Scientist: The target is an osmotic signal transduction related protein from Synechococcus, possibly just one domain of it. The site spans several strands and their neighbouring loops, and the binder is a nanobody, numbered sequentially along its chain.

Target sequence: MMLTNDLITSENVSKDLLKAIYDAAFMETAWDDDGDLKINEDIGCSVFISDNQEKITFLRVFRFEEGVSRADRLEFVNRINDKYSFVRAMLTTYDTLAFDHDLFIKGGISKKNLVLATRFFLSIPLDAINDCGEELVA

Starting nanobody: EVQLVESGGGLVQPGGSLRLSCAASDYTFSTYIMGWYRQAPGKGREFVAAISSSGSTYYADSVKGRFTISRDNSKNTVYLQMNSLRAEDTAVYYCAAFKERYLRVLYWGQGTQVTVSS

Predicted starting complex, target first:
Amino acid sequence: MMLTNDLITSENVSKDLLKAIYDAAFMETAWDDDGDLKINEDIGCSVFISDNQEKITFLRVFRFEEGVSRADRLEFVNRINDKYSFVRAMLTTYDTLAFDHDLFIKGGISKKNLVLATRFFLSIPLDAINDCGEELVA
Amino acid sequence: EVQLVESGGGLVQPGGSLRLSCAASDYTFSTYIMGWYRQAPGKGREFVAAISSSGSTYYADSVKGRFTISRDNSKNTVYLQMNSLRAEDTAVYYCAAFKERYLRVLYWGQGTQVTVSS
Repeated sequence: MMLTNDLITSENVSKDLLKAIYDAAFMETAWDDDGDLKINEDIGCSVFISDNQEKITFLRVFRFEEGVSRADRLEFVNRINDKYSFVRAMLTTYDTLAFDHDLFIKGGISKKNLVLATRFFLSIPLDAINDCGEELVA
Repeated sequence: EVQLVESGGGLVQPGGSLRLSCAASDYTFSTYIMGWYRQAPGKGREFVAAISSSGSTYYADSVKGRFTISRDNSKNTVYLQMNSLRAEDTAVYYCAAFKERYLRVLYWGQGTQVTVSS
């Protein structure tokens, strides 16, 4: 049984713990086909625990519109990173748009901080896309 | 460790076709995103095509409509059908395996040469 003020640490983090925290915060979650945790709120994102259990990663991937050149994709990604913080935007190895955020947990974070960081992450990608080049993203 | 072995490269005339294959040594092949990348002399490596574990396909604009990626999980093999080949398609083609969560290629093949020349 989890206590309300327990910290999330490298020693206790698990997918089941994170899901329980999100459920207690009344956030919609699901397991994907690989058994990884997804948040089904707003645009949604995946939630990963790093292999060394030192961080939690939020990830959301979008497709570009057809016909957008690689050069335009890279410049768009740079515009987002120039204007927005908290997230990293990138062109993936297969030419899609990704937003991620790494939340370091080794020193312990509160369950509330997890929920707030997740909600903040979810609030950014659409604003960044609309602000920096809505016509480029499908 | 995943080992990836490409085959099917060769010399072909413009307008011709080739089919590349990449065999993987890993029993968890069905869980990976598989891709093809290419590198022409003096240029950086560029994305060609990818296919997700669920079968979603992605193509670079320069090959869309001409190349088709597919996979056969029962044979641990990914394919690239290359039609309407052009001189600019000349490159070493590399098979790649990765997972979305890592945002990077985890394993590379050794490459197979494709030369399009009249």

Colleague: All the structures and outcomes here are computed predictions, not measurements. Each design is compared with the reference, meaning the best so far, which begins as that nanobody.

Scientist: Does Y58R, in CDR2, weaken or strengthen the binder's grip?

Colleague: It greatly weakens the predicted grip. The binder's Tyr58 rests against the target's Arg63, Tyr94 and Thr96, whereas the arginine variant finds no reliable placement. Losing the ring and bringing a positive charge near Arg63 could both contribute.

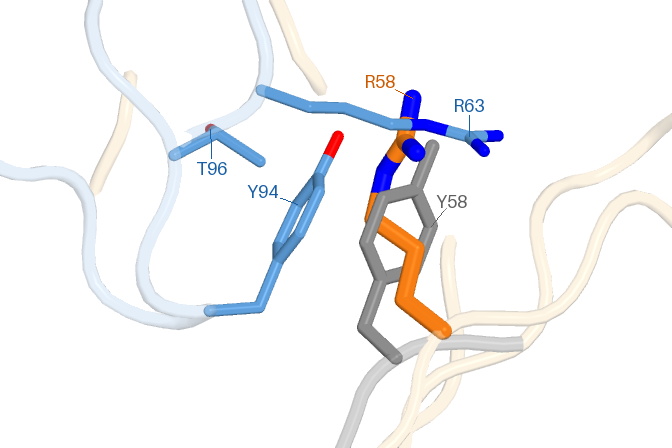
Y58R beside the target's Arg63, Tyr94 and Thr96, with the old side chain gray, the new one orange and target residues blue. Each close-up shows one of several predicted models, with close polar atoms joined by dashes; a bond that most other predictions lack is treated as absent in the text.

Scientist: Does E100W, in CDR3, make it bind better?

Colleague: No, predicted binding is far worse. The binder's Glu100 lies against the target's Leu59 and Val61. Tryptophan might seem suited to such hydrophobic neighbours, but no trustworthy complex emerges, perhaps because its rigid rings are too bulky.

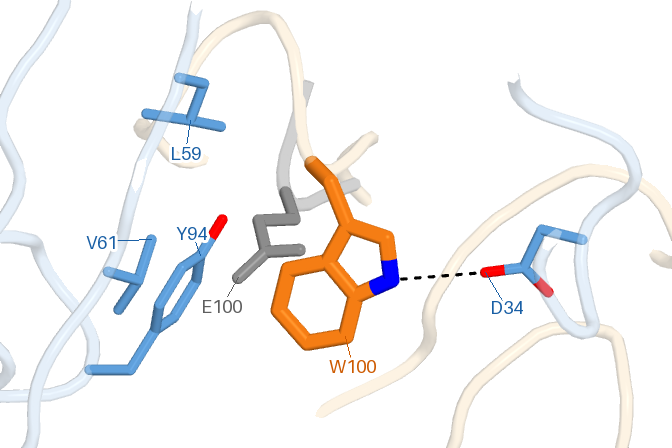
E100W with the target's Asp34, Leu59, Val61 and Tyr94.

Scientist: What would you anticipate from Y102D and V105I together, both in CDR3?

Colleague: A steep predicted decline. The binder's Tyr102 hydrogen-bonds to the target's Asp51, and its Val105 grazes the target's Thr93. With both replaced, the binding position is uncertain. An aspartate might repel Asp51, but this pair can't tell us which substitution is responsible.

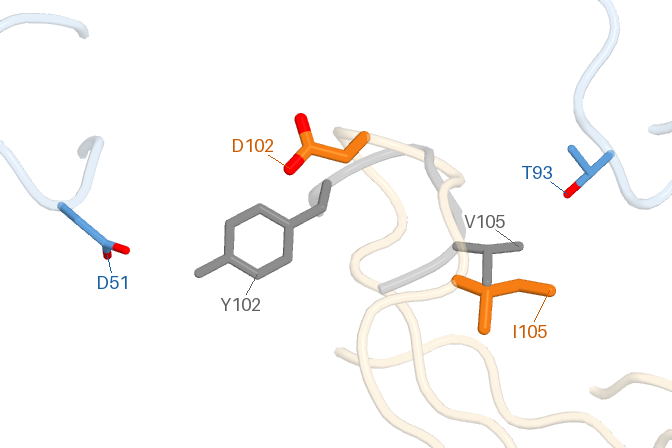
Y102D and V105I with the target's Asp51 and Thr93.

Scientist: Is Y58R combined with E100R favourable?

Colleague: No, it is predicted to be very unfavourable, with no dependable docking. It replaces both the ring against the target's Arg63, Tyr94 and Thr96 and the glutamate against its Leu59 and Val61. Y58R does comparable damage alone, so we learn little about arginine at binder position 100.

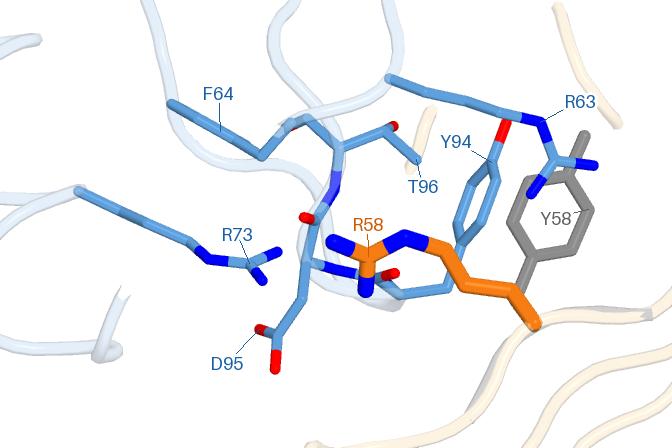
Y58R, laid onto the earlier design's pose, near the target's Arg63, Tyr94, Asp95 and Thr96.

Scientist: Is binding impaired by L103E, in CDR3?

Colleague: Yes, severely, in the prediction. The binder's Leu103 nestles against the target's Leu59 and Met90, while the glutamate variant has no convincing fit. Burying a charge against those greasy side chains is probably costly.

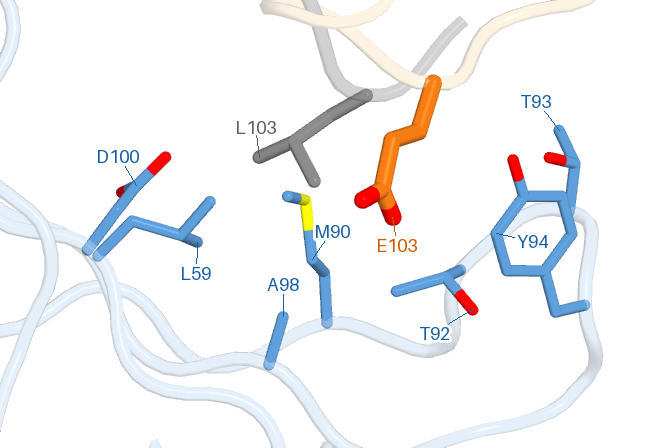
L103E among the target's Leu59, Met90, Thr92 and Asp100.

Scientist: Do S56T in CDR2 and F98I in CDR3 together tighten or loosen the grip?

Colleague: They are predicted to loosen it greatly. The binder's Ser56 only brushes the target's Arg63, and its Phe98 leans on the target's Tyr94. Both replacements branch close to the backbone, which could alter the loops. The model can't place this variant with confidence, and neither substitution can be singled out.

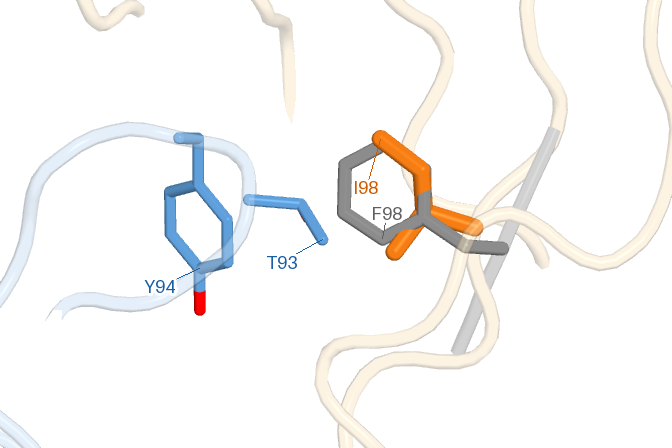
F98I, laid onto the earlier design's pose, beside the target's Thr93 and Tyr94.

Scientist: Does L103V give better binding?

Colleague: No, predicted binding is worse. Where the binder's leucine presses on the target's Leu59 and Met90, valine just skims Met90 and Thr93. The binder's Glu100 also loses touch with Leu59. Valine keeps the hydrophobic character but seems too short to fill the space. The starting nanobody remains the reference.

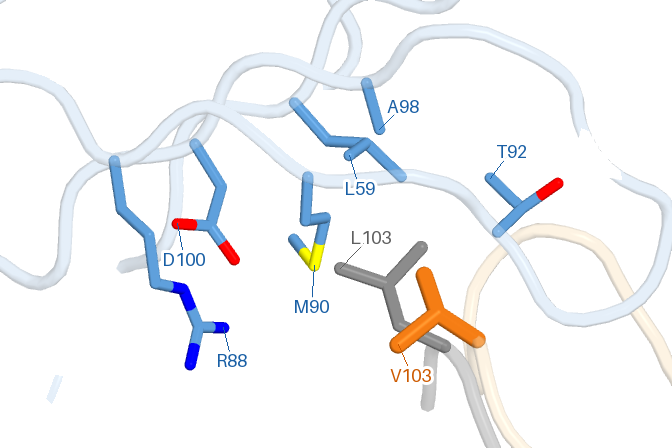
L103V with the target's Leu59, Met90, Thr92 and Ala98.

Scientist: What do you expect from E100K with Y102D?

Colleague: A predicted improvement, making this the new reference. Binder position 100 leaves the target's Leu59 and Val61, and as lysine it forms salt bridges with Asp32, Asp34 and Asp36 and lies against Phe48. The binder's Asp102 has no lasting contact, but its Arg101 now pairs with the target's Asp51, giving up a hydrogen bond to the backbone of Ile49. The binder's Ser53 also gains a hydrogen bond to the target's Asp34. Matching a positive charge to that acidic cluster is a plausible explanation, though neither substitution is tested alone.

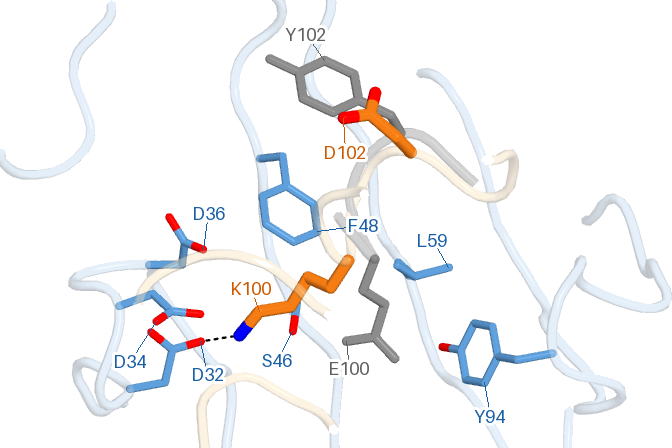
E100K and Y102D with the target's Asp32, Asp34, Asp36 and Phe48.

Scientist: On that background, is R101S in CDR3 a favourable change?

Colleague: It is predicted to be neutral, so the reference stays. Serine keeps the contact with the target's Phe48 but loses the salt bridge to Asp51, which the binder's Lys99 takes up, perhaps compensating. Elsewhere the binder's Ile33 gains contact with the target's Tyr94, its Asp61 loses a salt bridge to the target's Arg73, and its Arg104 comes near the target's like-charged Arg88.

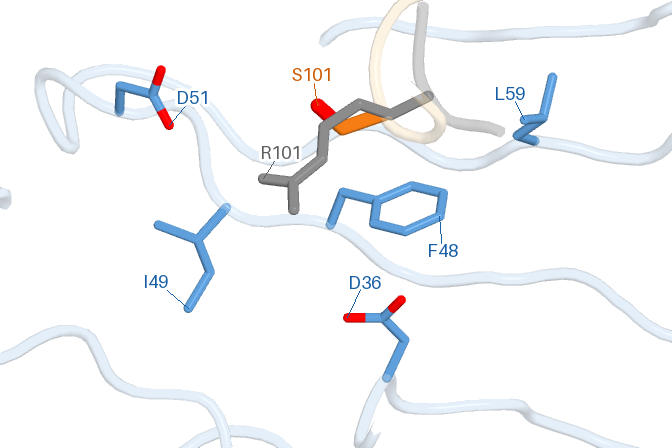
R101S with the target's Phe48, Ile49 and Asp51.

Scientist: Does L106A, in CDR3, impair binding?

Colleague: Yes, the prediction is far worse. Neither leucine nor alanine holds a steady contact with the target here. The binder's Phe98 loses the target's Thr93 while its Leu103 gains Thr92, which hardly explains such a drop. Leu106 may support the shape of the binder's loop.

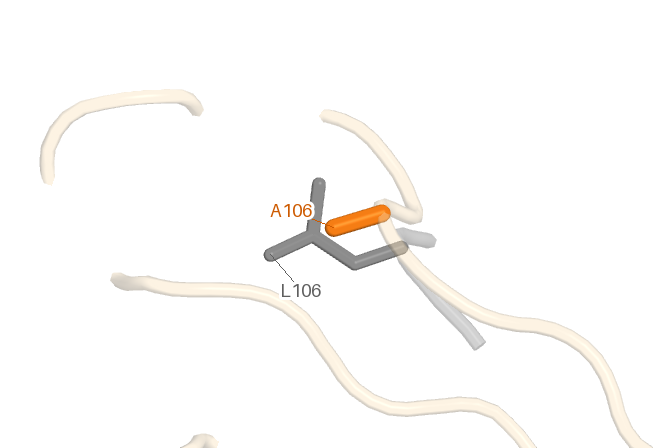
L106A, with no target residue close enough to be drawn.

Scientist: Is the grip stronger or weaker with T57A in CDR2 plus L103V?

Colleague: Much weaker, as modelled. The binder's Thr57 makes a backbone hydrogen bond to the target's Arg63 that vanishes with alanine, suggesting a shifted loop. The binder's Tyr58 also loses the target's Arg63 and Tyr94, and its framework Phe47 loses Asp95. Yet its Val103 keeps the target's Leu59 and Met90 and adds Thr92 and a backbone hydrogen bond with Thr93, while its Ser54 bonds to the target's Asp34. Those gains apparently fall short, and the blame can't be divided between the substitutions.

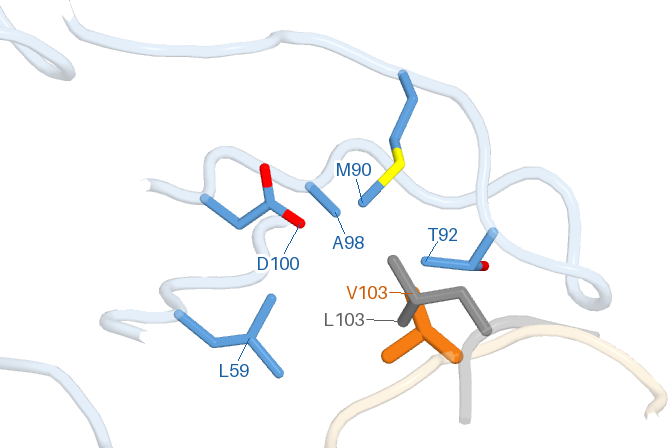
L103V near the target's Leu59, Met90, Thr92 and Ala98.

Scientist: Does binding go up with S53H, in CDR2?

Colleague: No, it is predicted to go down. Histidine keeps the serine's hydrogen bond to the target's Asp34 and adds packing against it, so the contacts don't explain the loss. The ring may be an awkward fit beside the acidic cluster.

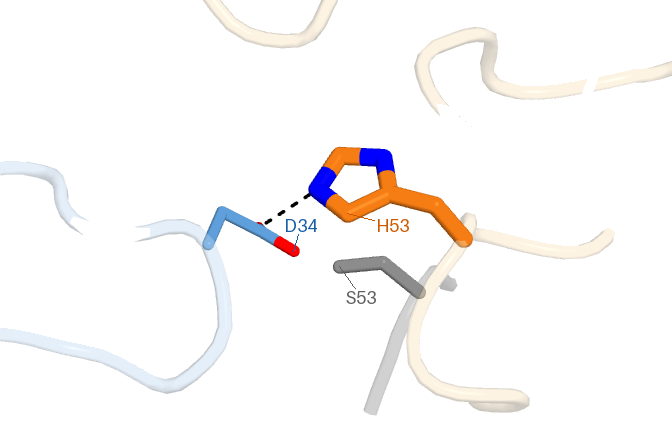
S53H beside the target's Asp34.

Scientist: What would you anticipate from F98I without S56T?

Colleague: An improvement in predicted binding, and it becomes the reference. The binder's Phe98 sits against the target's Thr93 and Tyr94, which isoleucine touches only lightly. However, the binder's Ile33 now meets Tyr94, its Leu103 reaches the target's Thr92, and its Lys99 pairs with the target's Asp51, although the bridge from its Asp61 to the target's Arg73 goes. The smaller side chain may let its neighbours settle in. The earlier decline could reflect S56T or the absence of E100K and Y102D.

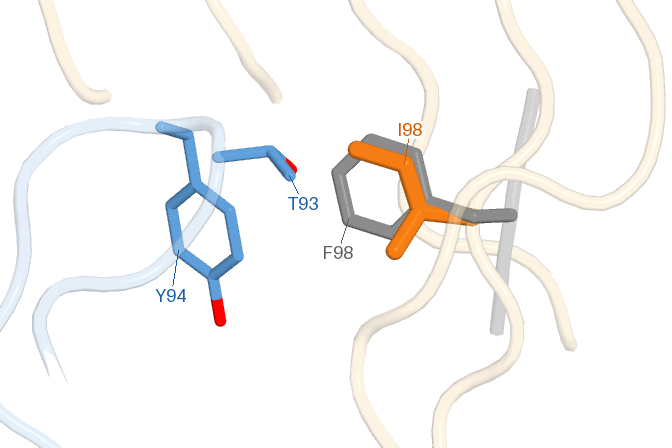
F98I beside the target's Thr93 and Tyr94.

Scientist: Are R101S and V105I favourable together?

Colleague: Yes, they are predicted to be favourable, and both carry into the reference. The binder's Ser101 stays against the target's Phe48 and gives up Asp51, which the binder's Lys99 already engages. Its Ile105 rests properly on the target's Thr93, which valine only grazes, while its Leu103 lets go of Thr92. Since R101S is neutral alone, the extra reach of isoleucine is a tempting explanation, but that comparison lacks F98I, so the credit stays with the pair.

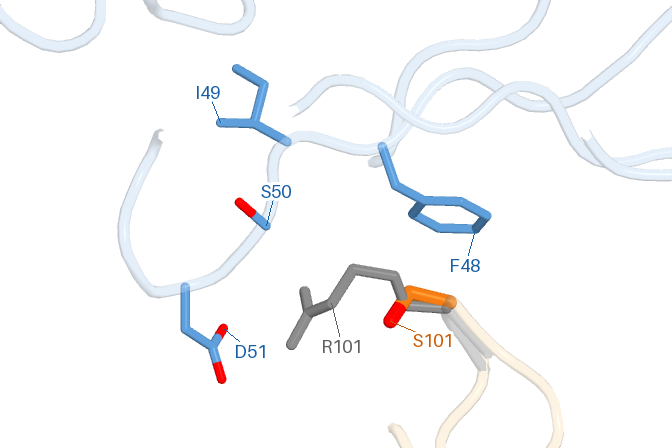
R101S with the target's Phe48, Ile49, Ser50 and Asp51.

Scientist: Is binding impaired by Y58W?

Colleague: No, predicted binding is preserved, and the reference is unchanged. Tryptophan covers the target's Arg63, Tyr94 and Thr96 just as tyrosine does. Taken with Y58R, this suggests that an aromatic face matters here and a larger one adds little.

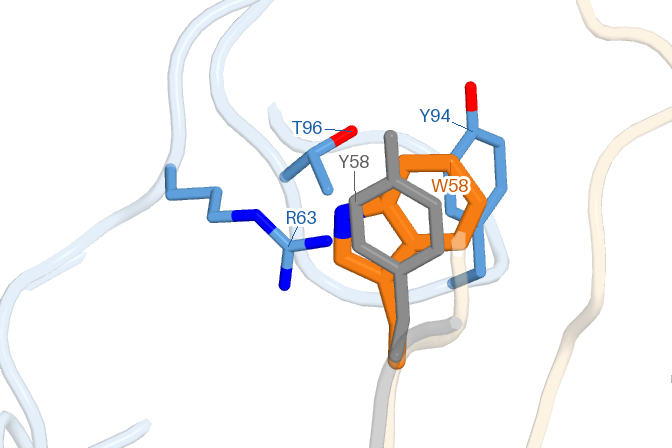
Y58W against the target's Arg63, Tyr94 and Thr96.

Scientist: Which design is best overall?

Colleague: The one carrying F98I, E100K, R101S, Y102D and V105I, all in CDR3. Its predicted binding is far better than the starting nanobody's, and its interface is modelled with confidence. Y102D and V105I fare badly together in the starting nanobody yet both appear here, so a substitution's value seems to depend on its neighbours.

Final sequence: EVQLVESGGGLVQPGGSLRLSCAASDYTFSTYIMGWYRQAPGKGREFVAAISSSGSTYYADSVKGRFTISRDNSKNTVYLQMNSLRAEDTAVYYCAAIKKSDLRILYWGQGTQVTVSS

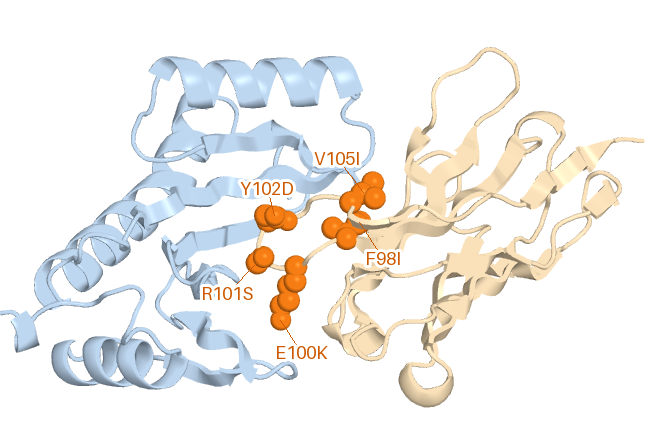
The whole final complex, with the target pale blue, the binder pale orange and side chains that differ from the start as orange spheres.

Scientist: So what does this target want from a binder?

Colleague: The predictions favor positive charge facing its acidic residues: the binder's Lys100 at the target's Asp32, Asp34 and Asp36, and its Lys99 at Asp51. A small polar Ser53 on the binder suits Asp34, and with Lys99 engaged, serine suffices at position 101.

They also favor close packing around the target's Thr93 and Tyr94. The binder's Ile33, Phe47, Ala50, Tyr58 and Leu103 surround Tyr94, while its Ile105 rests on Thr93 and its framework Tyr37 hydrogen-bonds there. Position 58 is best kept aromatic, position 103 as leucine against the target's Leu59, and position 98 as isoleucine in this background. At the edge, the binder's Thr57 and Lys64 engage the target's Arg63 and Glu66 respectively.

In the binder, the predictions argue against arginine at 58, tryptophan at 100, histidine at 53, and an acidic or shorter side chain at 103. They also warn against trimming Leu106, even though it has no steady contact with the target.